The target is human ENPP4 (ectonucleotide pyrophosphatase/phosphodiesterase 4): LPPKLLLVSFDGFRADYLKNYEFPHLQNFIKEGVLVEHVKNVFITKTFPNHYSIVTGLYEESHGIVANSMYDAVTKKHFSDSNDKDPFWWNEAVPIWVTNQLQENRSSAAAMWPGTDVPIHDTISSYFMNYNSSVSFEERLNNITMWLNNSNPPVTFATLYWEEPDASGHKYGPEDKENMSRVLKKIDDLIGDLVQRLKMLGLWENLNVIITSDHGMTQCSQDRLINLDSCIDHSYYTLIDLSPVAAILPKINRTEVYNKLKNCSPHMNVYLKEDIPNRFYYQHNDRIQPIILVADEGWTIVLNESSQKLGDHGYDNSLPSMHPFLAAHGPAFHKGYKHSTINIVDIYPMMCHILGLKPHPNNGTFGHTKCLLVDQWCI

The starting nanobody, numbered sequentially rather than by an antibody scheme: EVQLVESGGGVVQPGRSLRLSCAASGFQFSRWAMHWVRQAPGKGLEWIGSIWHDDATYYNPSLKSLVTISRDDSTNTLYLQMNSLRAEDTAIYYCAAHVWLFARTSSFQYWGKGTLVTVSS

Backbone model:
Amino acid sequence: LPPKLLLVSFDGFRADYLKNYEFPHLQNFIKEGVLVEHVKNVFITKTFPNHYSIVTGLYEESHGIVANSMYDAVTKKHFSDSNDKDPFWWNEAVPIWVTNQLQENRSSAAAMWPGTDVPIHDTISSYFMNYNSSVSFEERLNNITMWLNNSNPPVTFATLYWEEPDASGHKYGPEDKENMSRVLKKIDDLIGDLVQRLKMLGLWENLNVIITSDHGMTQCSQDRLINLDSCIDHSYYTLIDLSPVAAILPKINRTEVYNKLKNCSPHMNVYLKEDIPNRFYYQHNDRIQPIILVADEGWTIVLNESSQKLGDHGYDNSLPSMHPFLAAHGPAFHKGYKHSTINIVDIYPMMCHILGLKPHPNNGTFGHTKCLLVDQWCI
Amino acid sequence: EVQLVESGGGVVQPGRSLRLSCAASGFQFSRWAMHWVRQAPGKGLEWIGSIWHDDATYYNPSLKSLVTISRDDSTNTLYLQMNSLRAEDTAIYYCAAHVWLFARTSSFQYWGKGTLVTVSS
């Protein structure tokens, strides 16, 4: 009688949206379950790294997905959200759906979660969707619930990913109350649909459900631009990623590139790789470039062009604006319990515990989440 | 102002070849990955392939033997060569610039308006 878990991500769902907007369906979900008000995510506070950190329990330097745009100088391979299918990028860690599926009489299912349409360690989820942003939430949910109900061996771990409110947060900015209220209402309606579907199919009482996100969103402005081309000739380096954390591969002596950049803007920190602050846990991987530039919150690094972004993320993970939330409901979780903060890497060992899986070595601390679980002593 | 303008579409017979072009302006073309995407009638978007600033190319596995992507940085032009065209290749073909703004959406920062290719006997 293996326990079952559905992990749901709404991309870019900033933690304080819960306090600043109304979510009747999500609040009912929380009332009968648990809430973690802030999840401290990993630096860089970007989509691919944080989704992989959730499912591996590892910091980015350890799991190898160190940004949404990467370059490997040895193999000459490029990574991006449109070019993410090469197992080379993902094979530095073992995500939970692989560990789950390798157990006797278990399978995994996935609807669009980053990495789930890639064979990792020669293993791909038994049921998955190739990524396609045009596929509706309803269709994603239909597939996931079908697989949870009708699979042999049974699906015991499933993931579901949705692109909002991240897309709208970029487009409007988090300070646009009118547009963000409309977007967040639609998301709450989707959560209501999720819960209703699980109840109607008889899944709700015996399924553990986690609803979380990868990062938040901060307001950008045309008044807060850092023009990189004003500081350094583009011929001196290859640009791997731009904003708000630029990844710089020098074409000339690294120290010369650093010196040209270090005084470029008071609103940007310039780090040699070995000087990246230890609290980021963002140093010990060859995919991290020799120089990174980290913009202050709300500042945008540009190449002599205006920016069309009104909201962005990727900034310092100590910033509350970068933090998502976590809510959960199901037989493993307390009812009506609220917790202030966990680290995003703590989610993995908690999920392994719920599923009865042995976690791989990871950076999470089970003790940080044990108060959420009915089978654990909190005090 | 960023602009991407596709051209070279039209009606073509099955088995023939066609070369599409995308003229880019308003950004530093040579520094960005460029992409081709198509949409058949009544279908979703289908990624065809990408070409990076160092000319590294990546293709949809189902199309890999049929298409070639190239770029000319001196004219800011992206190309798609399509060979042995079939009726199922009828679609609107778009070019896009890869400046990542949105996670996991078909929202490349810059899109062209598309050019229609009809493969018909």
């Amino acid at each position: 009688l293996p326990p079952k878990l559905l992990l749901v991500s709404f991309d870019g769902f900033r933690a304080d949206y819960l306090k600043n907007y109304e979510f009747p369906h999500l609040q009912n979900f929380i009332k009968e379950g648990v809430l973690v008000e802030h999840v401290k995510n990993v630096f860089i506070t970007k989509t691919f790294p944080n989704h992989y950190s959730i499912v591996t329990g590892l910091y980015e330097e350890s799991h190898g997905i160190v940004a949404n745009s990467m370059y490997d100088a040895v193999t000459k391979k490029h990574f991006s959200d449109s070019n993410d299918k090469d197992p080379f990028w993902w094979n530095e860690a073992v995500p939970i759906w692989v560990t789950n599926q390798l157990q006797e009489n278990r399978s995994s299912a996935a609807a669009m979660w980053p990495g789930t349409d890639v064979p990792i360690h020669d293993t791909i989820s038994s049921y998955f969707m190739n990524y396609n942003s045009s596929v509706s939430f309803e269709e994603r949910l239909n597939n996931i619930t079908m697989w949870l109900n009708n699979s042999n061996p049974p699906v015991t771990f499933a993931t579901l990913y949705w692109e909002e409110p991240d897309a709208s947060g970029h487009k409007y900015g988090p300070e646009d109350k009118e547009n963000m209220s409309r977007v967040l209402k639609k998301i709450d309606d989707l959560i209501g649909d999720l819960v209703q579907r699980l109840k109607m199919l008889g899944l709700w009482e015996n399924l553990n459900v986690i609803i979380t996100s990868d990062h938040g969103m901060t307001q950008c402005s045309q008044d807060r631009l850092i023009n990189l081309d004003s500081c350094i000739d583009h011929s001196y380096y290859t640009l791997i990623d731009l904003s708000p954390v630029a990844a710089i591969l020098p074409k000339i002596n690294r120290t010369e590139v650093y010196n040209k950049l270090k005084n470029c803007s008071p609103h940007m920190n310039v780090y040699l790789k070995e000087d990246i602050p230890n609290r980021f846990y963002y140093q010990h991987n060859d995919r991290i470039q020799p120089i990174i530039l980290v913009a202050d919150e709300g500042w945008t690094i540009v190449l002599n062009e205006s920016s069309q972004k009104l909201g962005d993320h990727g900034y310092d993970n100590s910033l509350p604006s970068m933090h998502p939330f976590l809510a959960a409901h199901g037989p493993a979780f307390h009812k009506g319990y609220k917790h202030s903060t966990i680290n995003i890497v703590d989610i993995y060992p908690m999920m392994c515990h719920i599923l009865g899986l042995k976690p791989h070595p990871n950076n999470g601390t089970f003790g940080h989440t044990k108060c959420l679980l009915v089978d654990q002593w909190c005090i | 102002e960023v602009q991407l303008v596709e051209s070279g579409g039209g009606v073509v017979q099955p088995g023939r070849s066609l070369r599409l072009s995308c003229a880019a302006s308003g950004f530093q073309f040579s520094r960005w990955a460029m992409h081709w995407v198509r949409q058949a009638p009544g279908k979703g978007l289908e990624w065809i392939g990408s070409i990076w600033h160092d000319d590294a190319t990546y293709y949809n596995p189902s199309l890999k033997s049929l298409v070639t992507i190239s770029r000319d940085d001196s004219t800011n032009t992206l190309y798609l060569q399509m060979n042995s065209l079939r009726a199922e290749d009828t679609a609107i073909y778009y070019c896009a610039a890869h400046v990542w703004l949105f996670a996991r959406t078909s929202s490349f920062q810059y899109w062209g308006k598309g050019t229609l290719v009809t493969v018909s006997s």

Every structure and every effect on binding described here is a computed prediction, not a measurement.

The first step, F102→N in CDR3, comes out level with the starting design in the prediction. The phenylalanine rests against target H170, whereas the asparagine hydrogen-bonds to target H170 and H313. The nanobody also shifts, and its CDR1 residues Q28 and R31 lose their bonds to target D229, so gains and losses may cancel. The starting design remains the incumbent, the best so far and the basis for the next substitution.

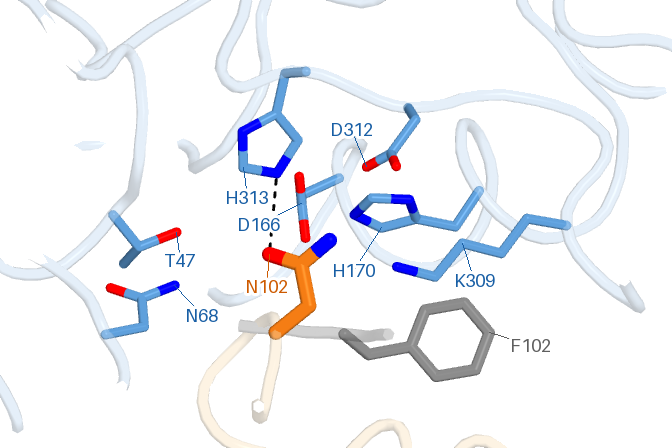
F102→N near target H170 and H313, with the old side chain gray, the new one orange and target residues blue. Dashes in these pictures mark polar contacts in a single prediction; the text counts only contacts that most of the models share.

F102→Y comes out behind in the prediction. Tyrosine adds only a hydroxyl to the ring that lay against target H170, but the variant cannot be placed reliably on the target, so there are no contacts to explain the result.

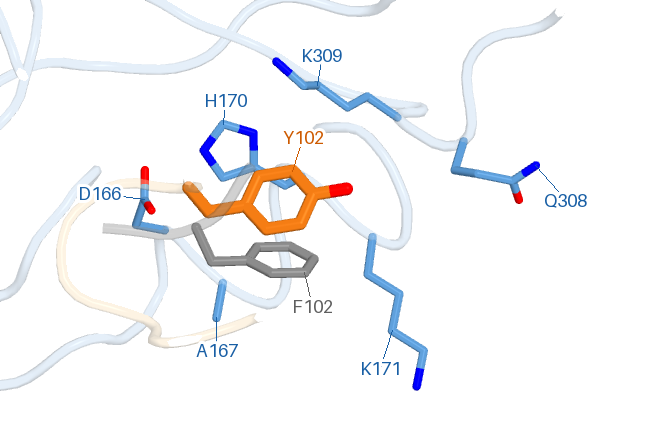
F102→Y with target D166, H170 and K309.

With F102→E, the design comes out far ahead. Glutamate keeps the contact with target H170, adds a hydrogen bond to it, and forms salt bridges with target K46 and K309. Pairing with these lysines, which none of the neutral side chains can do, seems to outweigh both the nearby negative charges of target D166 and D312 and the lost contact between binder L101 and target K309. E102 is carried forward.

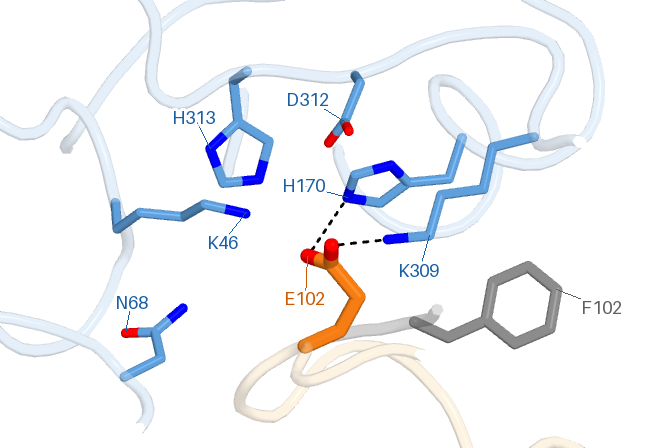
F102→E among target K46, H170 and K309, with the old binder laid onto the new pose.

Next door, L101→N ties with the incumbent. Leucine only grazes target N68, while asparagine sits against target N68 and S69 and hydrogen-bonds to D241. However, binder E102 loses its salt bridge to target K46 and its packing against H170, which may offset the gain. Leucine stays.

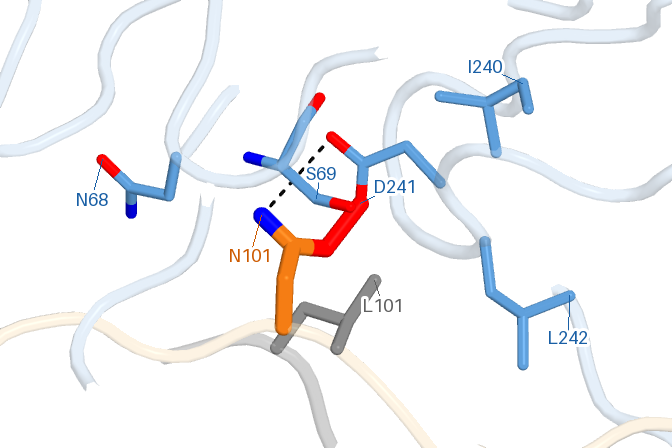
L101→N beside target N68, S69 and D241.

L101→H also comes out level in the prediction. Histidine reaches target N68, S69 and D241 and hydrogen-bonds to S69, while binder A103 loses its contact with target N68. Touching more of the target than leucine does is evidently not enough, and the incumbent is unchanged.

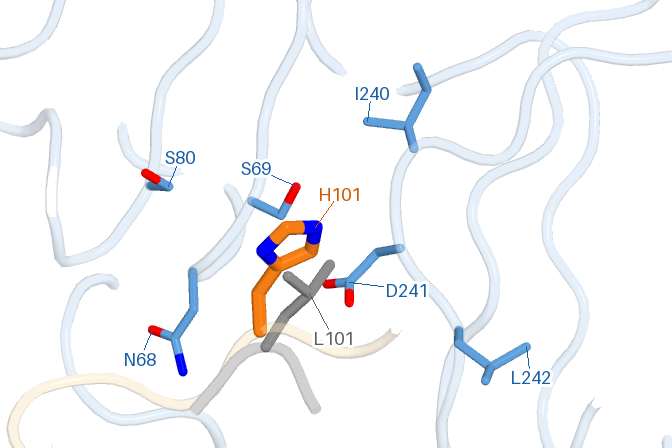
L101→H beside target N68, S69 and D241.

Further along CDR3, F108→L falls behind the incumbent. The phenylalanine ring lies against target S82, which the smaller leucine hardly reaches. A broad aromatic face probably fills this space better, and F108 is kept.

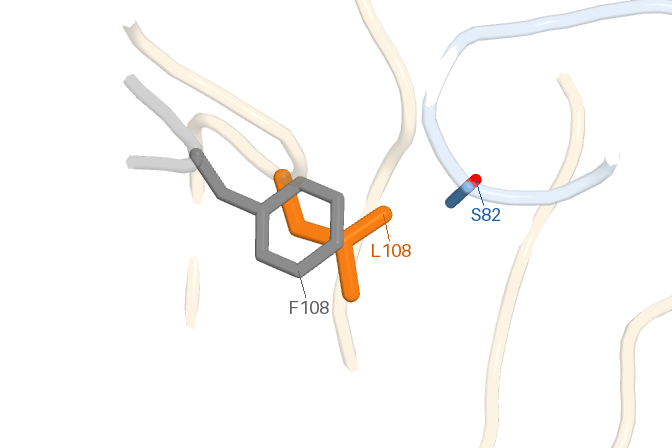
F108→L next to target S82.

The prediction puts L101→G far ahead. In place of leucine's glancing contact with target N68, the glycine backbone hydrogen-bonds to target K46, N68 and D241. Glycine has no side chain and can adopt backbone angles that other residues find costly, so it plausibly lets the loop settle closer to this polar surface than leucine, asparagine or histidine allows. The gain comes even though binder E102 gives up its salt bridge to target K46 and its packing against H170. The incumbent now carries G101 and E102.

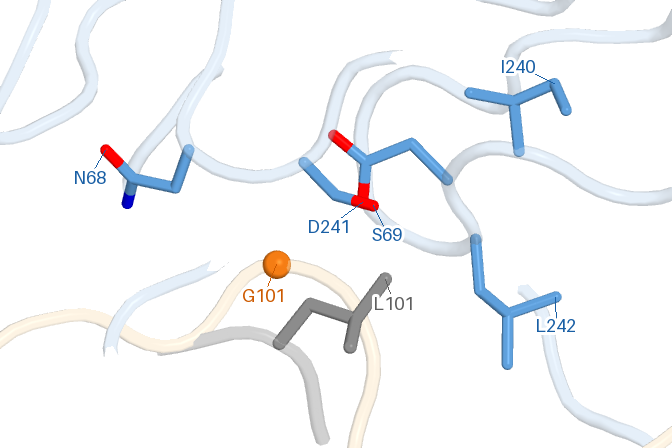
L101→G with target N68, S69 and D241.

In CDR1, W32→F makes no appreciable difference to the prediction. Tryptophan leans on target L303, whereas phenylalanine finds no lasting partner. Either that contact is worth little, or new hydrogen bonds from binder W100 and T105 to target L239 and D81 make up for it. The substitution is not kept.

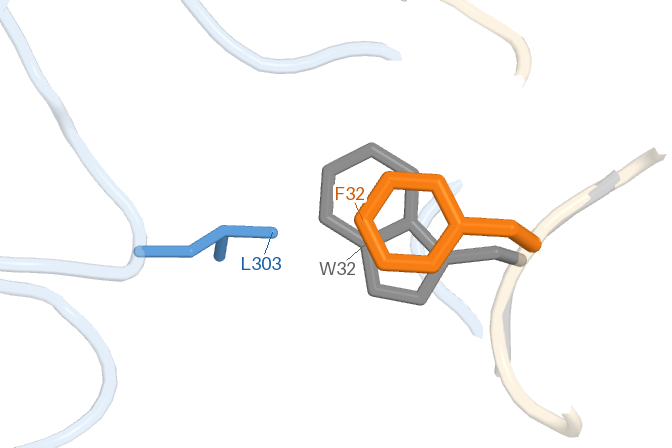
W32→F near target L303.

Combining W32→F with R104→E in CDR3 leaves the design far behind. F32 scarcely reaches target L303, but it was neutral alone, which points to position 104. There, arginine lies against the aromatic rings of target F48, Y131 and Y161 and forms salt bridges with D81 and D84. Glutamate hydrogen-bonds to target Y131, but forfeits both bridges and sits near target D11, E163 and D166. Repulsion in this acidic pocket probably compounds the lost packing, and both substitutions are dropped.

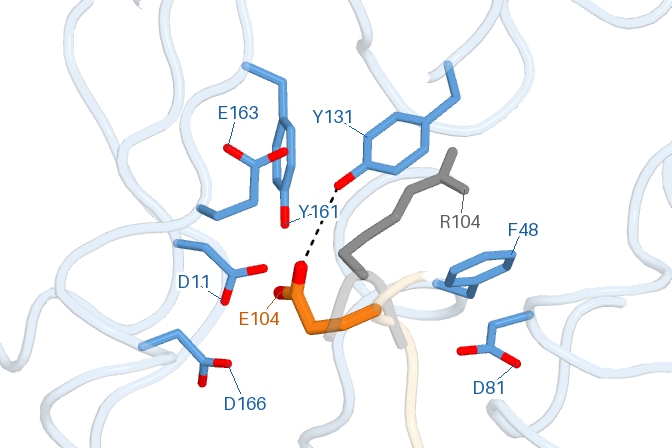
R104→E among target F48, D81, Y131, Y161, E163 and D166.

Two CDR1 substitutions together, Q28→T and W32→Y, come out slightly ahead. Threonine stays against target H234 but lacks glutamine's hydrogen bond to it. Tyrosine trades tryptophan's contact with target L303 for packing and a hydrogen bond with target E305. That glutamate also gains a contact with binder F27 and a salt bridge with binder R31. This cluster may explain the small advantage, although neither substitution can be credited separately. Both join the incumbent.

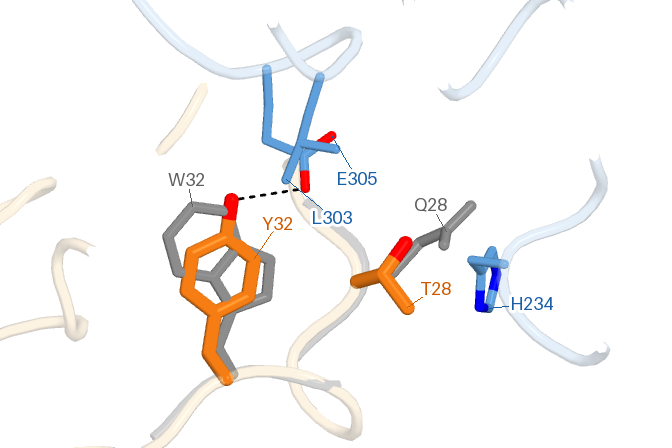
Q28→T and W32→Y with target H234, L303 and E305.

Y32→W, paired with W52→I in CDR2, comes out far behind in the prediction. The restored tryptophan lies against target L242 and L303 instead of E305, and binder F27 and R31 let go of that glutamate too. At position 52, tryptophan spans target H78 and S80, while isoleucine reaches only H78. Since earlier incumbents did well with W32, losing the large ring at 52 is a plausible cause, but this step does not separate the two. Neither is carried forward.

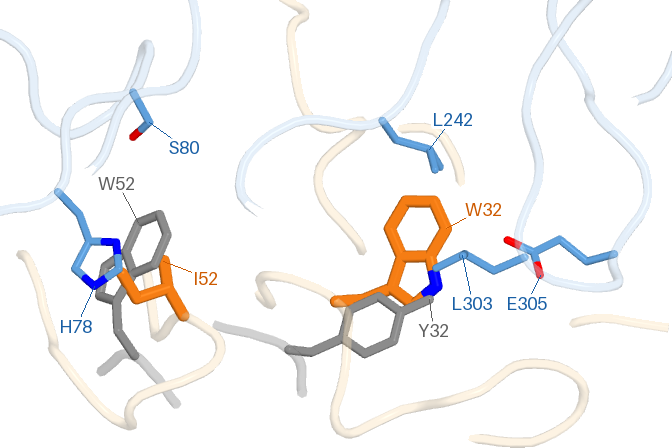
Y32→W and W52→I with target H78, S80, L242, L303 and E305.

T28→K lands behind the incumbent. Both side chains rest against target H234, so the direct contact does not explain the difference. Nearby, binder F27, R31 and Y32 all lose interactions with target E305, which suggests that the long, positive lysine unsettles the arrangement of CDR1. T28 stays.

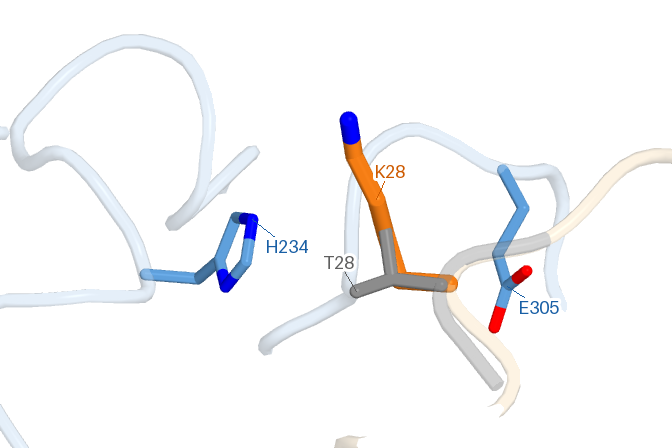
T28→K near target H234 and E305.

Back in CDR3, G101→N comes out behind. Glycine's backbone hydrogen bonds to target N68 and D241 give way to faint contacts with target N68, D81 and S82, and the neighbouring binder residue W100 loses its hold on target L239. This fits the idea that a side chain here keeps the loop from seating closely, and glycine is retained.

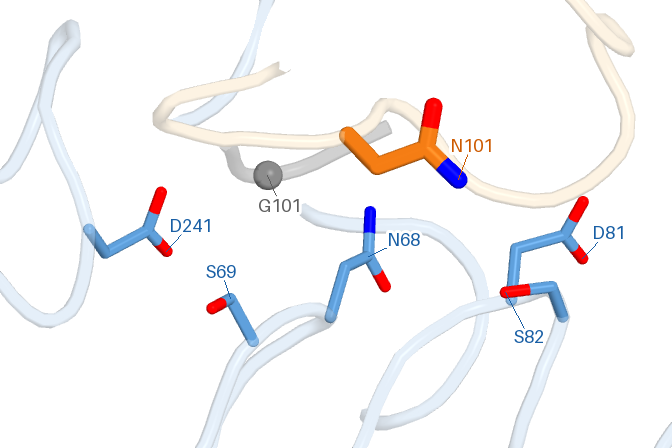
G101→N with target N68, D81, S82 and D241.

W100→Y draws level with the incumbent in the prediction. Tryptophan lies along target L239, I240, D241 and L242, touches L303 and hydrogen-bonds to the L239 backbone, whereas tyrosine only skims that stretch. Several CDR1 contacts with target E305 also go, while binder Y110 gains a hydrogen bond to it. The contacts do not explain why these losses cost so little. The incumbent keeps W100.

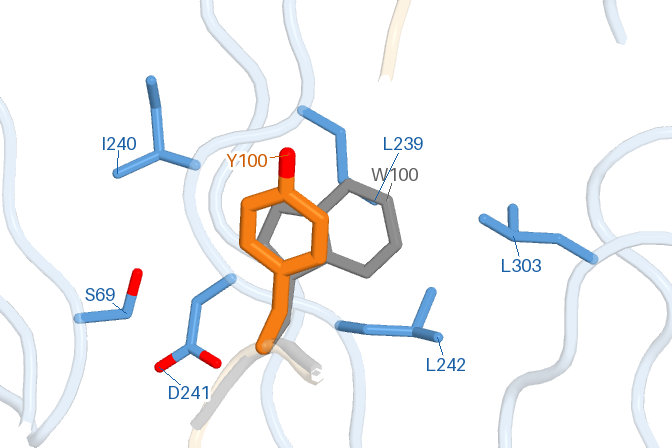
W100→Y along target L239, I240, D241 and L242.

The best design of the series carries Q28→T, W32→Y, L101→G and F102→E. It comes out far ahead of the start, with a confidently predicted interface.

Its sequence: EVQLVESGGGVVQPGRSLRLSCAASGFTFSRYAMHWVRQAPGKGLEWIGSIWHDDATYYNPSLKSLVTISRDDSTNTLYLQMNSLRAEDTAIYYCAAHVWGEARTSSFQYWGKGTLVTVSS

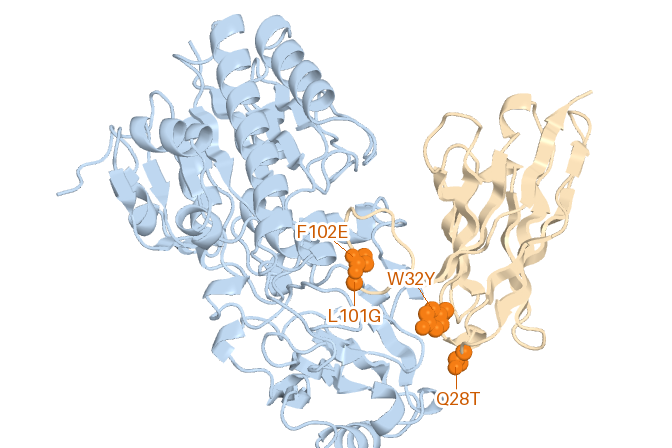
The whole final complex, with the target pale blue, the binder pale orange and the side chains that differ from the start as orange spheres.

Against ENPP4, the predictions favor above all a CDR3 that fits closely and matches the local charges. That means glycine at binder position 101, its backbone bonded to target N68 and D241; glutamate at 102, paired with target K309; and arginine at 104, lying among the target's aromatic rings and bridging to D81 and D84. They also favor phenylalanine over leucine at binder position 108 and, less certainly, tryptophan at 52, across target H78 and S80.

In CDR1, T28 and Y32 together bring a slight predicted benefit, with the loop gathered around target E305. Binder position 100 accepts either tryptophan or tyrosine. The changes the predictions argue against are an acid at 104, an aromatic ring in place of the acid at 102, lysine at 28, and a side chain at 101, even one that appears to add contacts.